The target, a SnoaL-like domain-containing protein, had the sequence MTTQTQTMTTKEVADKLVGLCREGKFKEATESLYSDEIVSMEAGAPPGGSREAKGLKAVKEKGEWWEANHEVHSATVEGPLVAGSHFACTFKLDVTFKPQNRRFVMEEVAVYKVVDGKVVYEEFFYNM

The starting binder, a nanobody, had the sequence EVQLVESGGGLVQAGGSLRLSCVASGIDIKYAFMAWYRQPPGNERDWVATIALSNTYYADSVKGRFTVSRDNAKNTLYLQMNSLEPEDTATYYCWDWGLDIWGQGTLVTVSS

Predicted starting complex, target first:
């Protein structure tokens, strides 16, 4: 129908995101797939702060914090599970938390919303 | 070993100003989520201010008077306290959220 725009479907975005994450290319996933208007929701917040981060700049800063404090030994990504404009996946990361030299496995469910070929919402679910 | 050491407390007249410091070792403060708390005499420890990356947050009682900041080169967290009031009298602590580690505290006394 259209002869111009390359707007990815929800499934195409989901497949690309999961594929990049399996390769450890988390920054590329954010740069290529996220809307500038992204809303990111974490399971917890610092005192006085919010679980919510608004905008791509805030999400990138959160990622830089995470990368500075963790060494990733391996990553497993299950999914995607796609329904309508949403998809979900799981992350299972074998990491070392550098400040304490503590090695453990992080497990979380991530849920994403896609609009116009871009991720506009993400929410992470994990034990605190 | 990670350590947080507060300093800069003292006696100050109401309306005055004071800057507290929290020197961190064993972590890079640039990548830490940190907060200031205070414990007034005979009371519970109350949250004062938080710095998380480029975001700062303040308790209503200090908003507009206190500013949290950091100097990454000195690995030091600051609390600038202006327009001090007697109710600001407390022992002030810095705290690292991710590690749940506290400093030893520094006493601030605001006289009327």

The site had three parts: a proline- and glycine-rich loop from G44 to S50, a helical surface bearing E61, K62, E64, W65 and N69, and a patch formed by F97, P99 and Q100. The nanobody, numbered sequentially along its chain, met the loop with F33, W47, T50, Y57, W95 and W97. Its Y31, L53 and S54 addressed the helical surface, and I27 and L99 the patch. All structures and binding outcomes described here came from computation rather than measurement. Each mutant was built on and compared with the reference, the best design up to that point.

The first mutant, Y31→G/F33→W, altered CDR1. Y31 had rested on the target's W65 and A68, with a backbone hydrogen bond to W65, and F33 had touched P46 and W65. The pair was computed to be unfavorable. Tryptophan reached E42, A45 and P46, but glycine only grazed the helix, and the larger ring probably did not repay the loss of the tyrosine.

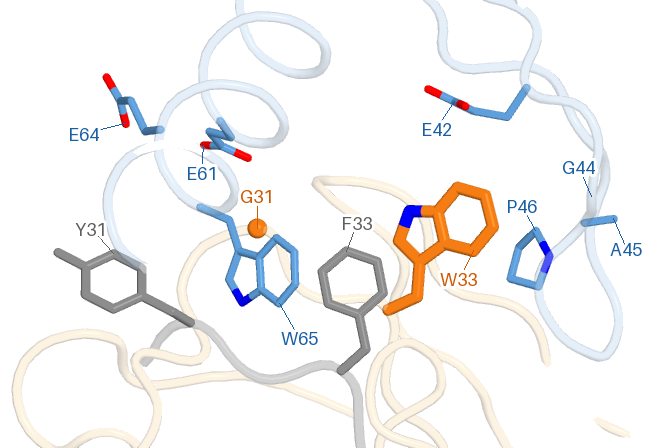
Y31→G/F33→W near the target's P46 and W65, with old side chains gray, new ones orange and target residues blue. Each close-up shows one of several predicted models, with close polar atoms joined by dashes; the text follows the consensus of the predictions, so the two can differ.

In S54→H/L99→K, the CDR2 serine had been hydrogen-bonded to the target's E61, and the CDR3 leucine had lain against F97, P99 and Q100. This mutant was a poorer predicted binder. Histidine found no lasting partner, and lysine kept only P99, bonding to its backbone. A charged side chain may have suited this largely nonpolar patch less well.

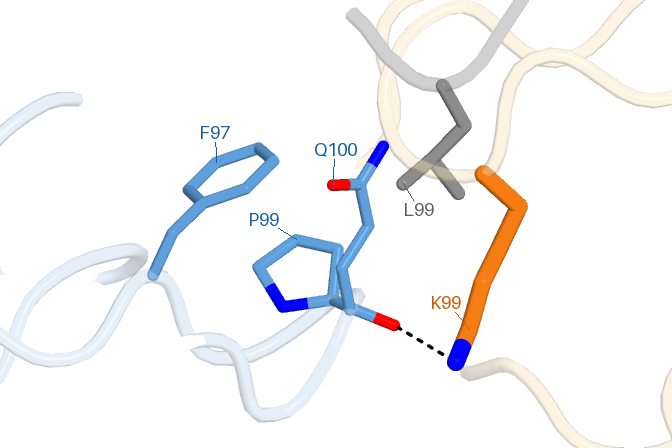
L99→K beside the target's F97, P99 and Q100.

Y57→F/L99→F replaced the same leucine and the CDR2 tyrosine that covered the target's G48 and G49. Predicted binding was essentially unchanged, and the reference was kept. F57 still covered both glycines, suggesting that the hydroxyl was dispensable. F99 touched only P99, although the backbone of neighboring G98 gained a bond to the target's Q100.

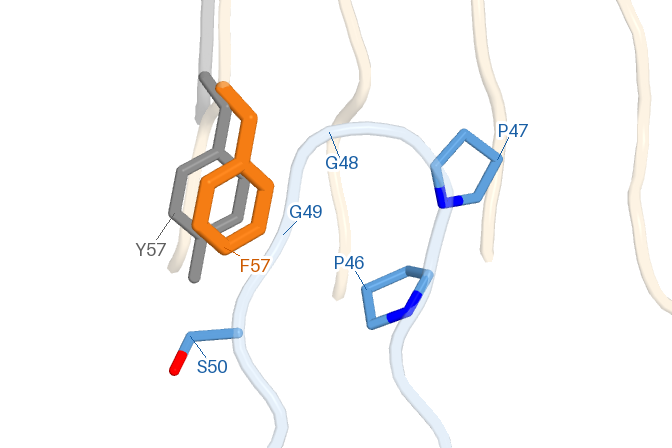
Y57→F over the target's G48 and G49.

T50→A/Y57→H changed two CDR2 residues facing the target loop. Besides the tyrosine on the glycines, it removed a threonine that touched P46 and hydrogen-bonded to the backbone of P47. The mutant was predicted to bind far more weakly. No reliable pose emerged, so the cause was uncertain, though alanine has no hydroxyl with which to anchor a loop.

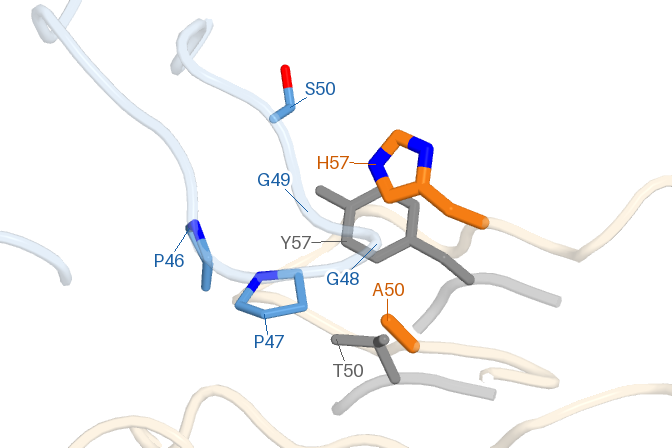
T50→A/Y57→H along the target loop from P46 to S50.

Y57→S/W95→Y exchanged the ring over the glycines and a CDR3 tryptophan that leaned on the target's P47. The combination was computed to be unfavorable. Serine bonded to the backbone of G48, while Y95 made no steady contact. Glycine and proline offer good surfaces for aromatic rings, and one hydrogen bond was probably a poor exchange for that packing.

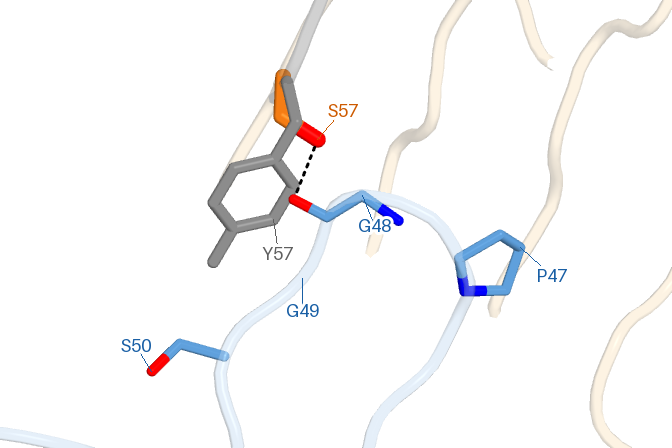
Y57→S beside the target's G48 and G49.

G98→F placed a side chain at a CDR3 position that had made no steady contact with the target. The mutant was predicted to bind more tightly and became the reference. The new ring packed against the target's W65, although F33 lost touch with P46. Since this substitution came alone, the gain belonged to it, most plausibly through burial of the tryptophan's surface.

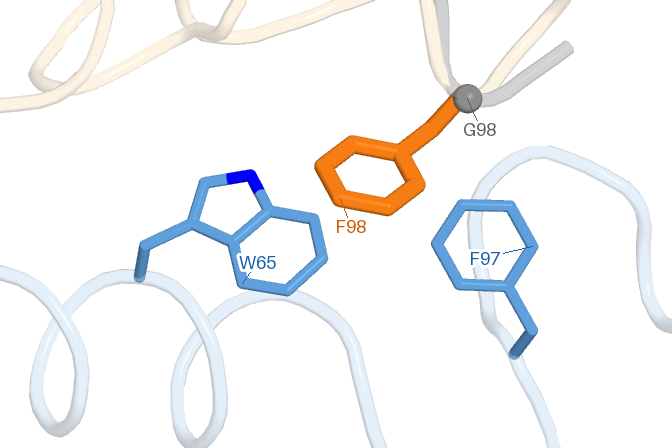
G98→F near the target's W65 and F97.

L53→I/Y57→P acted on CDR2, where the leucine now lay against the target's K62 and the tyrosine still covered G48 and G49. The result was a much poorer predicted binder. Isoleucine barely reached E61, proline touched only G48, and the bond from S54 to E61 disappeared. Both new residues restrict the backbone and may have reshaped this part of the nanobody.

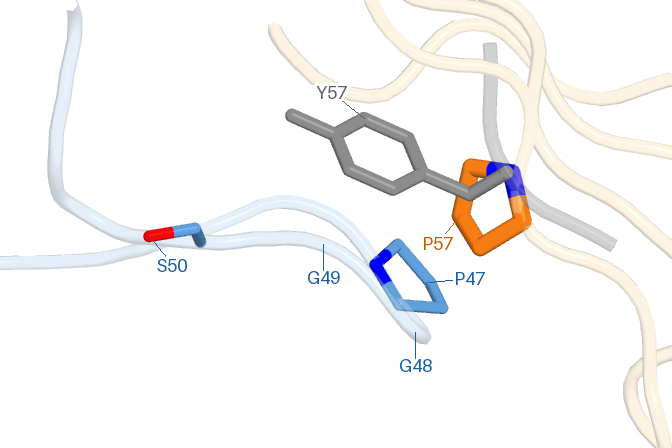
Y57→P beside the target's P47, G48 and G49.

With S54→Y/Y57→H, the serine bonded to the target's E61 was replaced along with the tyrosine on the glycines. This mutant was predicted to bind more weakly. Histidine retained both glycines and bonded to the backbone of G48, while Y54 packed on E61 without a hydrogen bond. The binder's Y31 left E61 and L53 left K62, so the bulk at position 54 may have disturbed the fit along the helix.

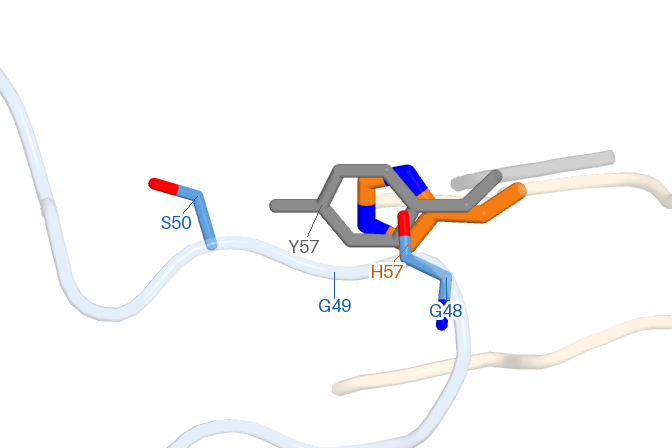
Y57→H over the target's G48, G49 and S50.

A52→Y enlarged a CDR2 alanine that only brushed the target's P46. It was computed to be strongly unfavorable. The tyrosine packed on P46 and no other contact was lost, so the contacts did not explain the result. Crowding was one possibility.

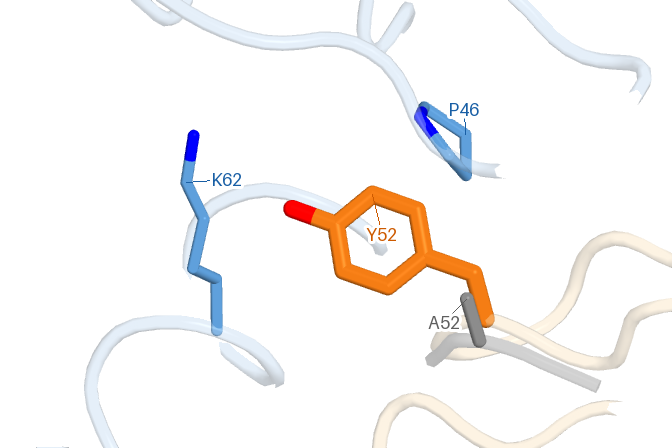
A52→Y near the target's P46 and K62.

A32→Y/S54→G combined a change at a CDR1 alanine, which grazed the target's W65, with removal of the serine bonded to E61. The mutant was a better predicted binder, and both substitutions were carried forward with F98. Y32 packed on W65 and N69 and hydrogen-bonded to N69, while G54 hardly touched E61. Elsewhere, F33 regained P46, framework Y37 met P47, and the L99 backbone bonded to Q100. The tyrosine seemed the likelier source of the gain, but neither substitution was tested alone.

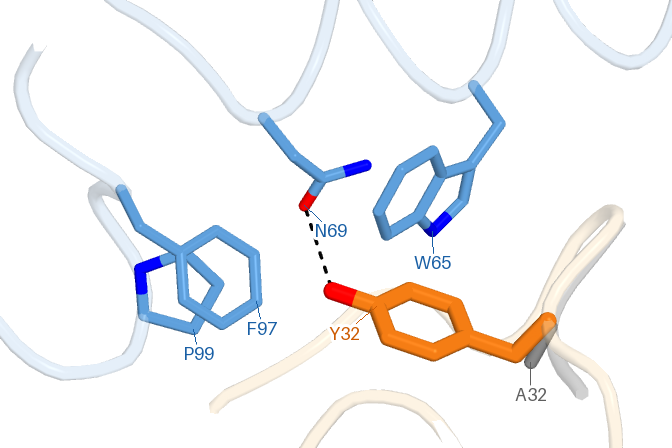
A32→Y near the target's W65 and N69.

L99→R replaced the leucine that now both packed on the target's F97, P99 and Q100 and made that backbone bond. Binding was predicted to be much weaker. Arginine offered only a hydrogen bond to the backbone of P99. The binder's I27 also lost P99, and Y31 lost its hold on E61 and E64. As the lysine had suggested, this patch appeared to prefer nonpolar packing to a positive charge.

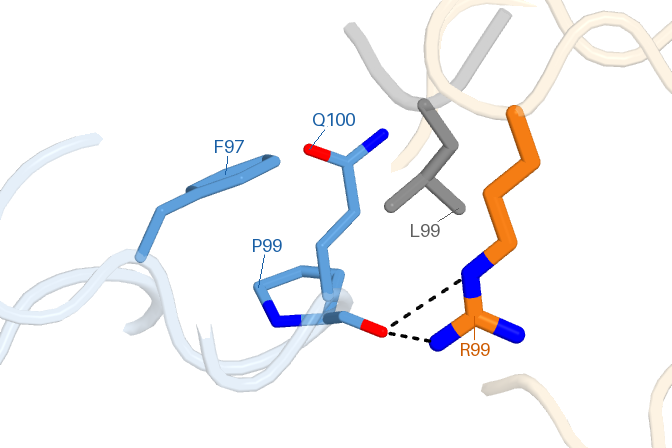
L99→R beside the target's F97, P99 and Q100.

Y32→R/L53→F altered two contacts with the helical surface, the tyrosine on W65 and N69 and the leucine on K62. The pair was computed to be highly unfavorable. With no dependable pose, the loss of one ring could not be distinguished from crowding by the other.

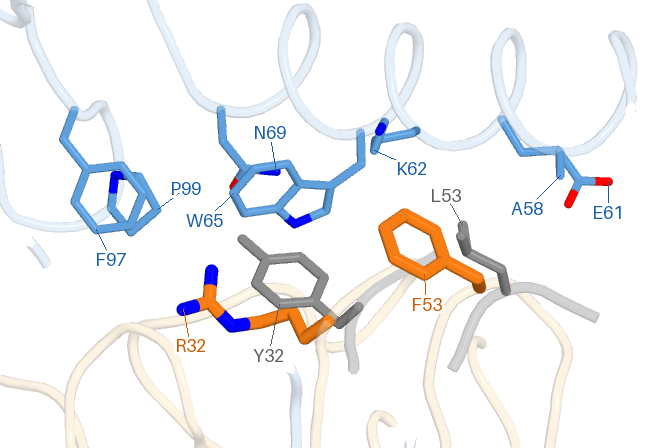
Y32→R/L53→F with the target's E61, K62, W65 and N69.

In Y57→N/L99→M, the residues replaced were those covering the target's two glycines and its F97 patch. This was a far poorer predicted binder. Methionine preserved the leucine's contacts, whereas asparagine traded packing on the glycines for a bond to the G48 backbone, and Y37 lost P47. The missing ring was therefore the likelier cause, though a cost from the more flexible methionine could not be excluded.

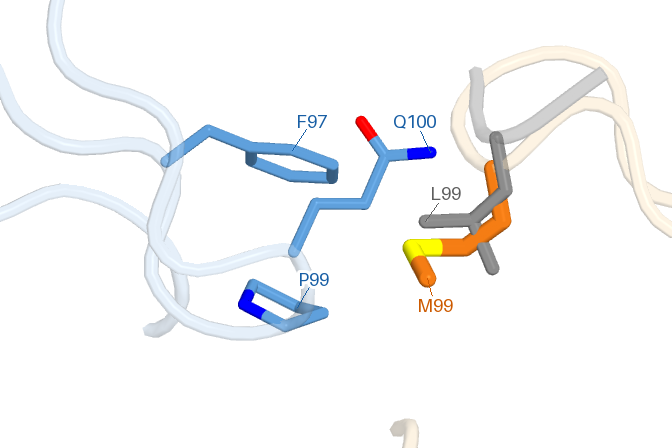
L99→M beside the target's F97, P99 and Q100.

T50→F/L53→V removed the threonine that held the target's P46 and P47 and shortened the leucine on K62. The mutant was predicted to bind far more weakly and could not be placed with confidence. Both replacements of T50 had now ended this way, consistent with a need for its small, hydrogen-bonding side chain, although each had come with a second substitution.

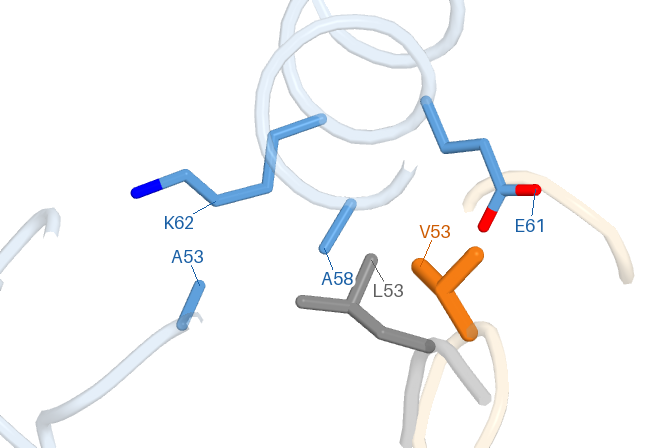
L53→V near the target's E61 and K62, with the mutant laid onto the reference pose.

Y31→L changed a single CDR1 residue, which in this reference packed on the target's E61, E64 and W65 and hydrogen-bonded to E64. The substitution was computed to be strongly unfavorable. Leucine made no steady contact, and Y37 came away from P47. Hydrophobicity alone was evidently not enough at a position where tyrosine supplied reach, a flat face and a hydroxyl.

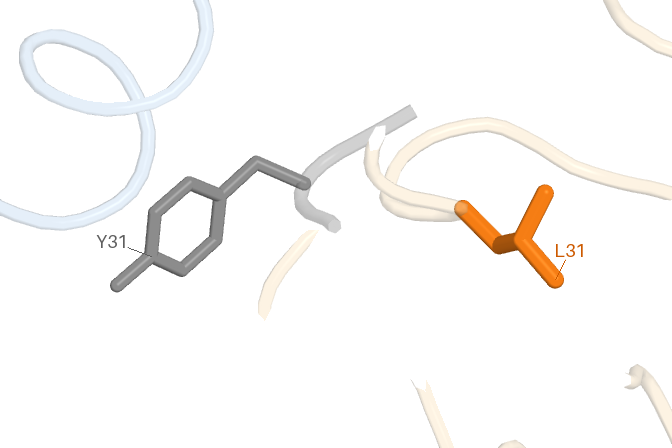
Y31→L with the reference laid onto the mutant's pose, and no target residue near enough to be drawn.

Y31→Q/Y32→N put amides in place of both tyrosines that touched the target's W65, one bonded to E64 and the other to N69. A much poorer predicted binder resulted. Q31 touched W65 and bonded to N69, but N32 merely brushed P99, and the binder's L99 lost the target's F97. Polar groups apparently could not stand in for the two rings.

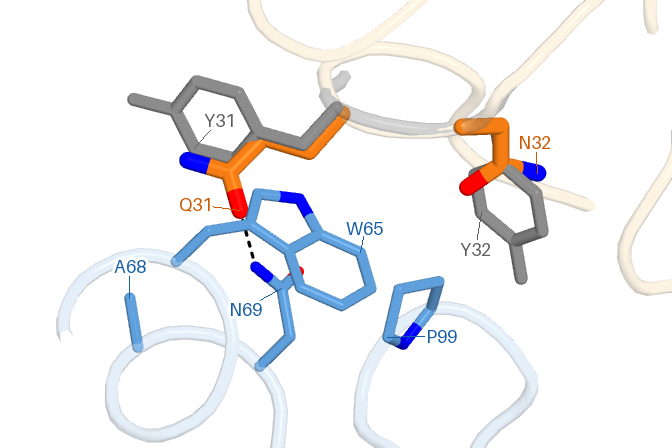
Y31→Q/Y32→N near the target's W65, A68, N69 and P99, with the reference laid onto the mutant's pose.

Y31→V/F33→Y replaced the tyrosine on the helix and the phenylalanine on the target's P46. It was predicted to bind more weakly. Neither new residue kept a steady contact, and the binder's I27 and Y37 lost P99 and P47, respectively. Given the result with leucine, removal of Y31 was a plausible explanation.

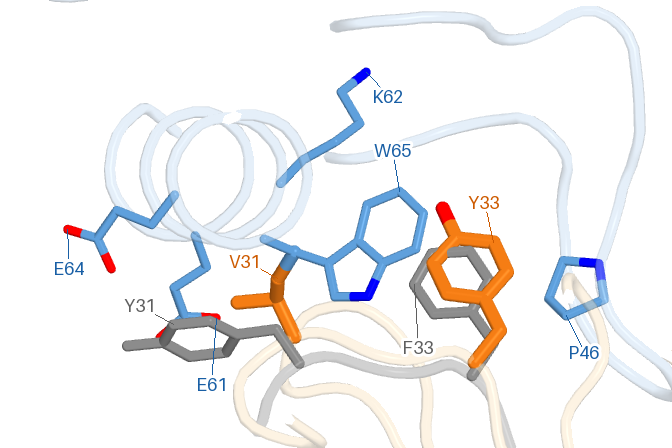
Y31→V/F33→Y with the target's P46, E61, E64 and W65.

D28→E/F33→Y paired the same change at the ring on P46 with lengthening of a CDR1 aspartate that had no steady target contact. The mutant was predicted to bind more tightly and became the reference. With Y31 present, Y33 stayed on P46, while E28 remained without a partner. The contacts did not account for the gain or show which substitution produced it.

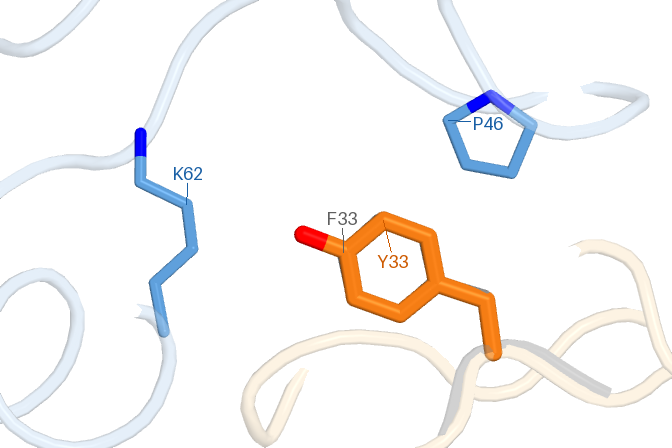
F33→Y near the target's P46 and K62.

This last reference was the best design overall and a far better predicted binder than the start, with a confidently modelled interface. It carried D28→E, A32→Y, F33→Y, S54→G and G98→F, giving the sequence EVQLVESGGGLVQAGGSLRLSCVASGIEIKYYYMAWYRQPPGNERDWVATIALGNTYYADSVKGRFTVSRDNAKNTLYLQMNSLEPEDTATYYCWDWFLDIWGQGTLVTVSS

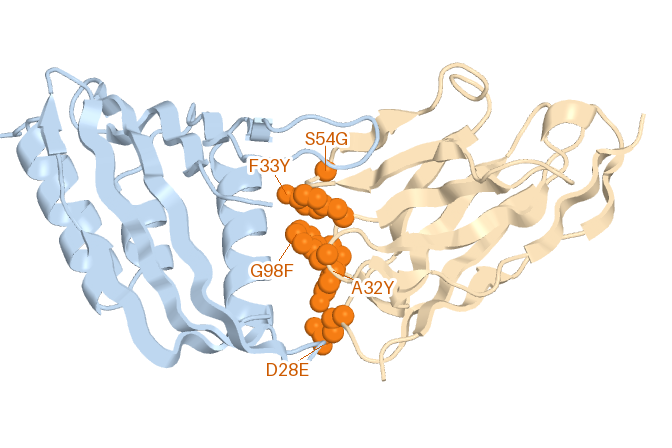
The final complex, with the target pale blue, the binder pale orange and the side chains that differ from the start shown as orange spheres.

Taken together, the predictions favored aromatic rings around the target's W65: phenylalanine at binder position 98 and tyrosines at 31 and 32, which also hydrogen-bonded to E64 and N69. The target's proline- and glycine-rich loop was held by the binder's Y33, Y37, W47, W95 and W97, with T50 bonded to the P47 backbone and a six-membered ring at 57 over the glycines, though the evidence here came mostly from paired substitutions. The F97, P99 and Q100 patch was best served by leucine at binder position 99, supported by I27, and leucine at 53 was retained against K62. The serine bond to E61 could be given up. The predictions argued most clearly against arginine at 99, tyrosine at 52 and loss of the ring at 31, and more tentatively against replacing T50 or L53 or trading aromatic packing for a lone hydrogen bond.